# Mutating a nanobody against NrdH-redoxin

The target is NrdH-redoxin from Actinomycetes: MTRVTSWLSPWQGGRSLRLEEVLAMPESEREVVIYWRPGCGYCLQLRTSLGALGEQAQWINIWQDDAAAAFVRSVNDGNETVPTVVMDGIPHTNPDPDTVRERLEAVA

The starting nanobody, numbered sequentially along its chain: QVQLQESGGGLVQPGGSLRLSCAASGFTVSDRNMYWVRQAPEKGLEWVSTISRNSGTTYYKESVKGRFTVSRDNAKNTLYLQMNSLKPEDAAQYYCATLKYKGGYAYGVYRGQGTQVTVSS

Structure prediction before any mutation:
């Protein structure tokens, strides 16, 4: 499974899976879920740091999914702060990219 | 040193109630966003509820809204989860958690050992 158009350019606003669709996946396919939006500098930094490994995560563009935006607000003091990465059931607001990389390496 | 200790789990019938407690030391619970997460048998951990450090605003996963209430007692440095109208689907090991931060980045999680909630038919 790939979301190449939604991943290629944060400025282009490519289509992404919705939160509902991600939650319907087996848990083994959604161990790392990354909430992001176009124009987010830290989101680009995270994507760049992860490189090809980032393809193992599910990326949800919160500007295309009201439920995803609401979730991000629910874990960030009412703010749509991204990147927010859910790993092991816990939302991590602006996590260190090395922490995300290590978790993705454990999936592979 | 940060420590979290959950308690208050037990066996209840469907429709029953439990109140979980999370005693914190090494930090002030009102200074951090605090989370409840749970792990059912043969499943991964899932987010249940947040209480925000700002204002103390509460948030819930959809399937527990109206049934669960998260709160805190700053004088006791303790977080609570009041669980009403319990369903078999709520049976899980429950944990409270908060994030470790360094330089504005979250790099880890503080979490207790958890407390078991069992809902028997």
């Amino acid at each position: 499974m790939t979301r190449v158009t939604s991943w290629l350019s944060p400025w282009q606003g490519g289509r992404s899976l919705r939160l509902e669709e991600v939650l319907a996946m087996p848990e083994s396919e959604r161990e790392v879920v990354i909430y992001w939006r176009p124009g987010c500098g830290y989101c680009l930094q995270l994507r760049t740091s992860l490189g090809a490994l980032g393809e193992q995560a599910q990326w949800i563009n919160i500007w295309q999914d009201d439920a995803a935006a609401a979730f991000v607000r629910s874990v960030n003091d009412g703010n749509e702060t991204v990147p927010t990465v859910v790993m092991d059931g816990i939302p991590h607001t602006n996590p260190d990219p090395d922490t995300v990389r290590e978790r993705l390496e454990a999936v592979a | 040193q940060v420590q979290l200790q959950e308690s208050g789990g037990g066996l209840v019938q469907p429709g029953g109630s439990l109140r979980l407690s999370c005693a914190a030391s090494g930090f002030t619970v009102s200074d951090r966003n605090m989370y409840w997460v749970r792990q059912a048998p043969e499943k991964g951990l899932e987010w249940v509820s947040t209480i925000s450090r700002n204002s103390g605003t509460t948030y819930y996963k959809e399937s527990v809204k109206g049934r669960f209430t998260v709160s805190r007692d700053n004088a006791k440095n303790t977080l609570y989860l009041q669980m009403n109208s319990l369903k078999p689907e709520d049976a899980a090991q429950y944990y409270c958690a908060t994030l470790k931060y360094k330089g504005g980045y979250a790099y880890g999680v503080y979490r207790g050992q958890g407390t078991q909630v069992t809902v028997s038919s």

All structures and outcomes described here are predictions from a structural model and have not been verified by measurement.

## Step 1: T57N/Y105R

If T57N/Y105R is tested, it should come out ahead of the starting design. In the binder's CDR2 loop, T57 has no stable contact, whereas N57 hydrogen-bonds to target D77. In CDR3, Y105 lies against target residues N94 to P97 and hydrogen-bonds to target Q45. R105 keeps that bond and adds others to the target's N94 side chain and the backbone of N94 and P95.

Arginine's hydrogen-bond donors suit exposed carbonyl oxygens, which may outweigh the backbone bonds lost at binder W47 and A106. This step alone cannot divide the credit, and both mutations are carried forward.

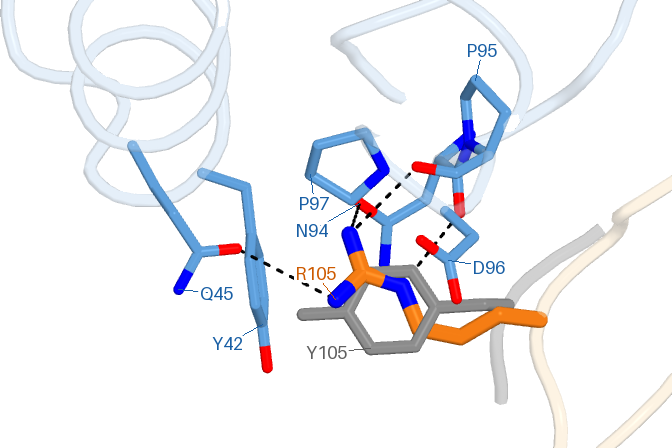
Y105R beside target Q45 and N94 to P97, with the old side chain in gray, the new one in orange and target residues in blue. These views use one predicted model apiece and draw its polar contacts as dashes; a bond that most other predictions lack is treated as absent in the text.

## Step 2: A106N/V109M

With A106N/V109M, predicted binding comes out far weaker than for the best design so far. In CDR3, A106 makes a backbone-to-backbone hydrogen bond with target D96, and V109 rests against target I90. The variant cannot be placed reliably on the target. Larger side chains may crowd these contacts, but either mutation could be responsible.

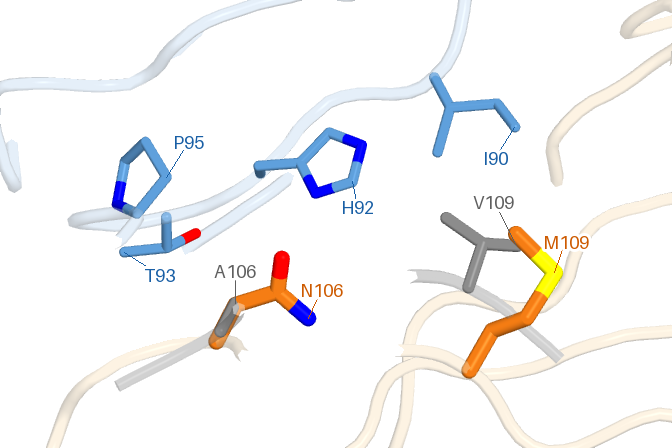
A106N/V109M near target I90, H92, T93 and P95.

## Step 3: Y35T/R105V

The binder with Y35T/R105V is predicted to be a much weaker hit than the best design so far. Y35, in CDR1, lies against target I90 and P91, a nonpolar surface that the shorter threonine may not reach. Valine cannot reproduce the side-chain hydrogen bonds of binder R105. No dependable complex emerges, and the two effects cannot be separated.

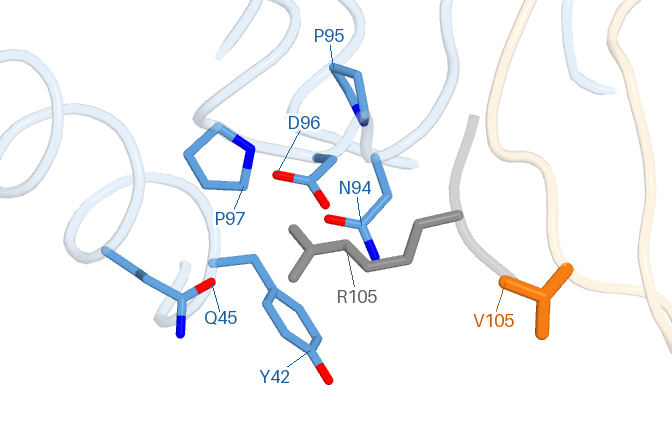
R105V laid onto the earlier design's pose, near target Y42, Q45 and N94 to P97.

## Step 4: R105L

If R105L is tested, it should fall far behind the best design so far. Leucine offers nonpolar bulk but no side-chain donors for target Q45, N94 or P95. Its contacts are unresolved, but the result suggests that hydrophobic packing cannot replace arginine's polar interactions.

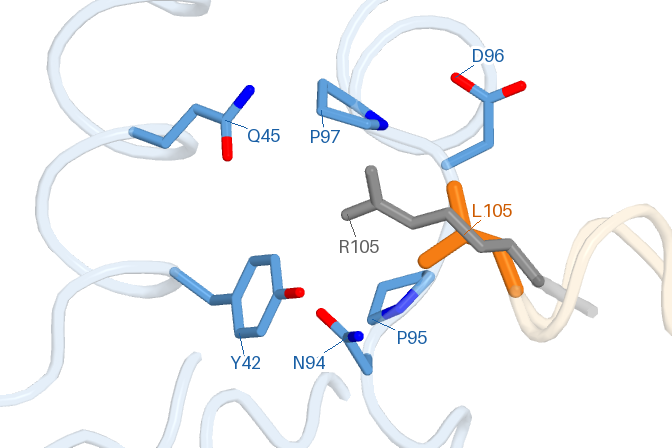
R105L near target Y42, Q45 and N94 to P97.

## Step 5: Y59Q

With Y59Q, modelled binding is much weaker than for the best design so far. Y59, in CDR2, rests on target S74 and D77, while the glutamine variant has no reliable binding position. Glutamine remains polar but lacks a flat, rigid ring, so the ring's packing probably matters.

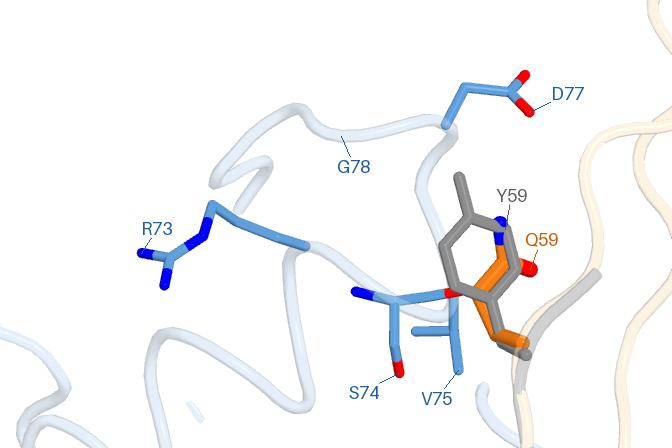
Y59Q near target S74, V75, D77 and G78.

## Step 6: T50W

The T50W binder is expected to be a far weaker hit than the best design so far. T50, in CDR2, only grazes target S74 and V75. Light contact need not mean spare room, and tryptophan may be too bulky here, although there is no trustworthy complex to confirm a clash.

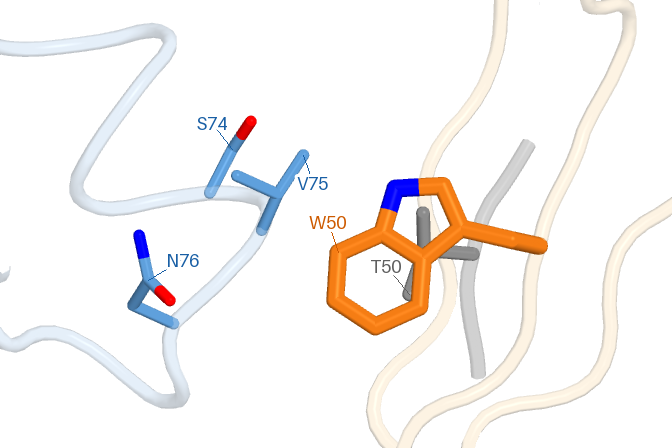
T50W near target S74, V75 and N76.

## Step 7: A106L

If A106L is tested, it should trail the best design so far by a wide margin. Binder A106 hydrogen-bonds through its backbone to that of target D96, bringing the chains close together. Leucine may obstruct this approach, though the variant's placement is too uncertain to tell.

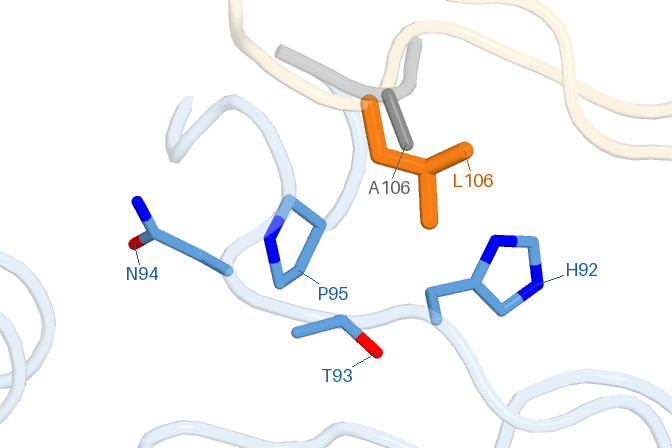
A106L near target H92, T93, N94 and P95.

## Step 8: Y107H

With Y107H, predicted binding comes out stronger than for the best design so far. Y107, in CDR3, engages target T99 through a backbone hydrogen bond. H107 sits against target D96 and T99 and hydrogen-bonds to D96, while binder Y59 gains a bond to target D77. The compact imidazole ring can donate or accept hydrogen bonds and plausibly fits this polar patch better. Y107H is carried forward.

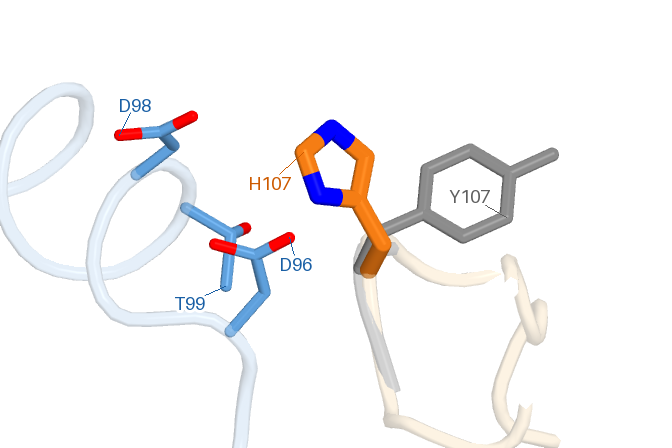
Y107H near target D96, D98 and T99.

## Step 9: Y59F/A106D

The binder with Y59F/A106D is a much weaker predicted hit than the best design so far. Phenylalanine lacks the hydroxyl with which Y59 bonds to target D77. Aspartate puts a charge where A106 nestles against target H92 and P95, close to the acidic D96. Either change could hurt, and no reliable structure is available to distinguish them.

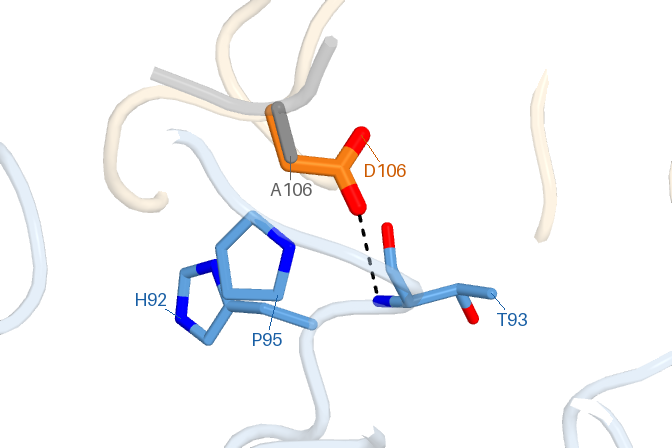
A106D near target H92, T93 and P95.

## Step 10: R105T

If R105T is tested, it should finish far behind the best design so far. At this stage, binder R105 hydrogen-bonds to target N94 and P95 and leans on D96. Threonine is polar but probably too short to reach the same partners, and the variant finds no convincing position on the target.

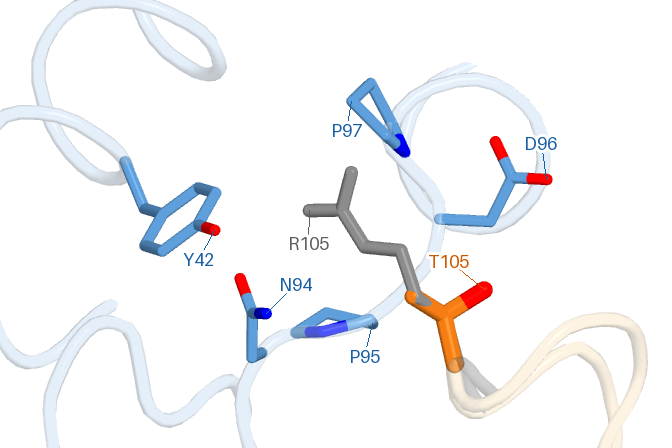
R105T near target Y42 and N94 to P97.

## Step 11: R105Y

With R105Y, computed binding is far weaker than for the best design so far. The restored tyrosine lies against target Y42 and N94 to P97 and hydrogen-bonds to Q45, but arginine's bonds to N94 and P95 disappear. The backbone bonds lost in step 1 return, while some packing on target G89 and I90 is lost.

This reversal isolates position 105 and supports a contribution from arginine in step 1. Broad aromatic contact seems a poor substitute for its hydrogen bonds.

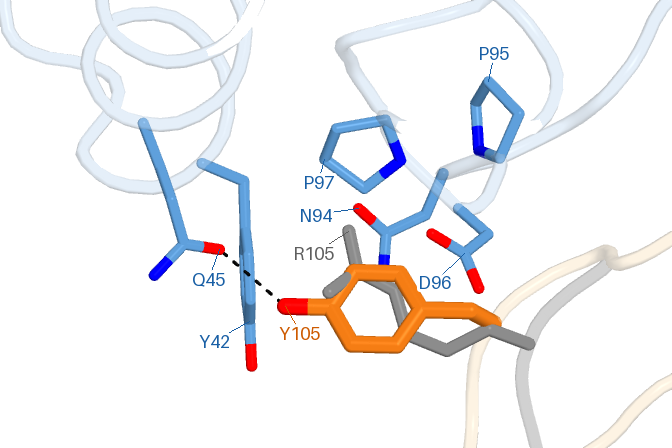
R105Y near target Y42, Q45 and N94 to P97.

## Step 12: S52G

The S52G binder is predicted to be a stronger hit than the best design so far. S52, in CDR2, presses against target D77, which glycine hardly reaches. Elsewhere, binder Y35 gains packing and a hydrogen bond at target V75, and binder W47 meets target S74, at the expense of contacts with target G89 and I90. The benefit may come indirectly from this resettling, since the local contact does not explain it. S52G is carried forward.

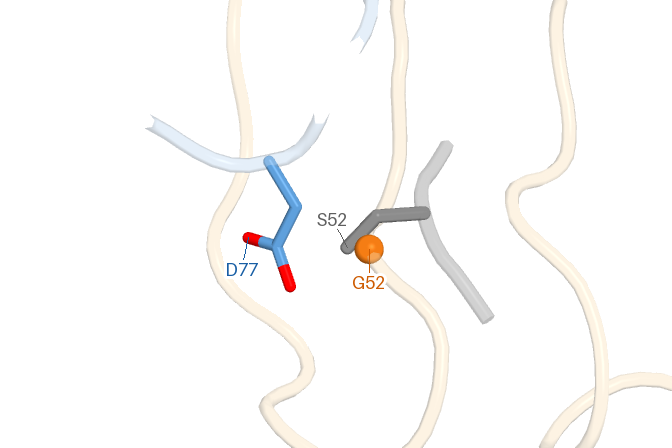
S52G beside target D77.

## Step 13: A106D

If A106D is tested alone, it should come out far behind the best design so far. D106 keeps alanine's contact with target P95 and its backbone bond to D96, and even adds a hydrogen bond to target H92. However, binder H107 loses its bond to target T99, and binder V109 loses contact with H92. These losses, perhaps with the cost of placing a carboxylate near target D96, appear to outweigh the new bond.

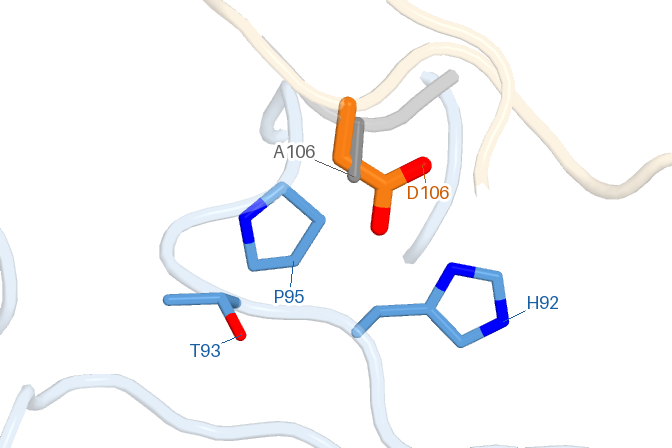
A106D beside target H92, T93 and P95.

## Step 14: G52N

With G52N, predicted binding comes out about equal to that of the best design so far. Asparagine restores packing against target D77, and binder N57 bonds to the same residue. The contacts gained in step 12 disappear as contacts with target G89 and I90 return. The exchange seems balanced, so small size is not essential at position 52. G52 is retained.

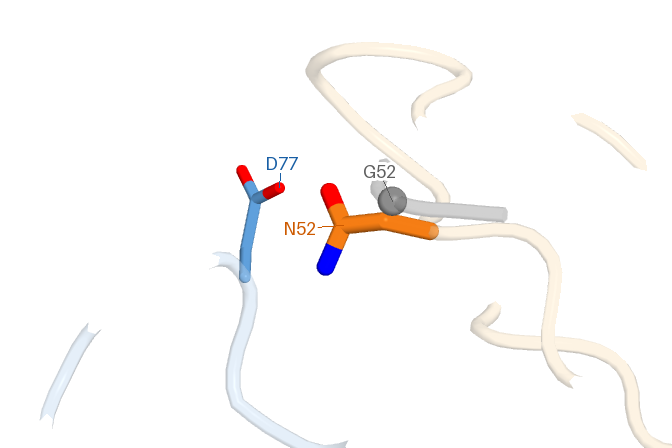
G52N beside target D77.

## Step 15: N33Y/Y59R

The binder with N33Y/Y59R is expected to be a far weaker hit than the best design so far. In CDR1, N33 only brushes target V75 to D77, whereas Y33 contacts V75 and hydrogen-bonds to D77. R59 meets target F71 and bonds to S74, but gives up tyrosine's bonds to D77 and the G78 backbone.

In the framework, binder K43 loses contact with target E27, and binder E46 approaches that like charge. Repulsion and lost bonds may both contribute, and neither mutation can be blamed alone.

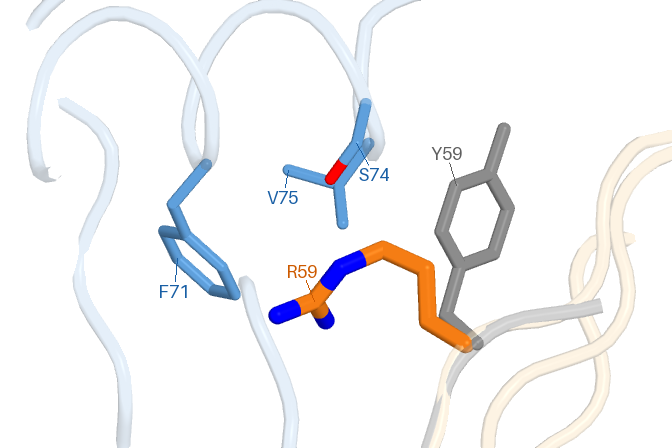
Y59R near target F71, S74 and V75, with the old binder laid onto the new pose.

## Step 16: T50I

If T50I is tested, it should fall far short of the best design so far. Binder T50 now hydrogen-bonds to the backbone of target S74. Isoleucine, which has no hydroxyl, rests on target V75 instead, while binder Y35 loses its hold on V75 and binder W47 leaves S74. Together with T50W, this suggests that the position needs a small, polar side chain.

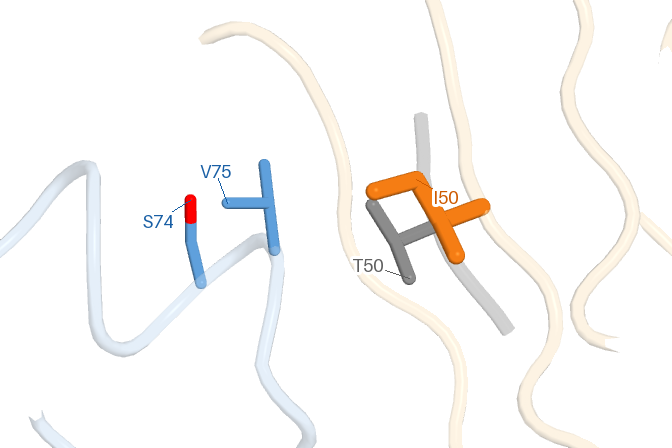
T50I near target S74 and V75.

## Step 17: N33S

With N33S, modelled binding is weaker than for the best design so far. The shorter serine loses N33's glancing contact with target V75 to D77. Binder Y35 and W47 lose contacts with target V75 and S74, while binder N57 and H107 gain bonds to target D77 and D96. N33 may help position its neighbors, but similar losses carry no net penalty in step 14, so the contacts do not fully explain the result.

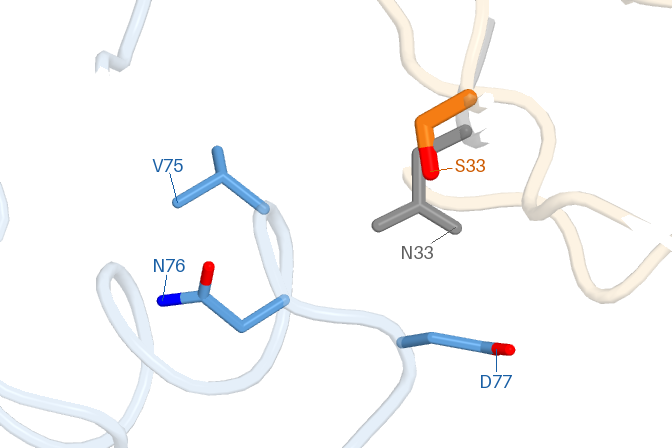
N33S near target V75, N76 and D77.

## The final design and what the target favors

The best design overall, from step 12, carries S52G/T57N/Y105R/Y107H: QVQLQESGGGLVQPGGSLRLSCAASGFTVSDRNMYWVRQAPEKGLEWVSTIGRNSGNTYYKESVKGRFTVSRDNAKNTLYLQMNSLKPEDAAQYYCATLKYKGGRAHGVYRGQGTQVTVSS

It is predicted to bind far better than the starting nanobody, with moderate confidence in the modelled interface.

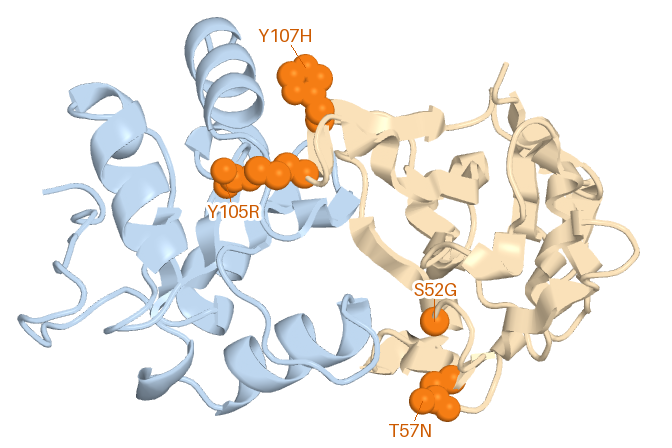
The final complex, with the target in pale blue, the binder in pale orange and the side chains that differ from the start as orange spheres.

Along target N94 to T99, the predictions favor well-placed hydrogen bonds from CDR3. Binder position 105 does best with arginine, whose long side chain reaches target Q45, N94 and P95. Position 106 favors a small alanine beside its backbone bond to target D96. Position 107 prefers histidine to tyrosine, bonding to target T99 in the final model.

Along target S74 to G78, the predictions favor an aromatic ring with a hydroxyl at binder 59, a small polar threonine at 50, and asparagine over serine at 33. Glycine and asparagine serve about equally at 52. The value of binder N57 is never isolated, and it has no steady contact in the final model.

Between these polar patches, binder Y35, W47, L99 and V109 supply aromatic and aliphatic packing against target F71, V75 and I90 to H92, although none is mutated alone. The predictions argue against replacing the binder's R105 or Y59, adding bulk or negative charge at 106, and putting a larger hydrophobic residue at 50.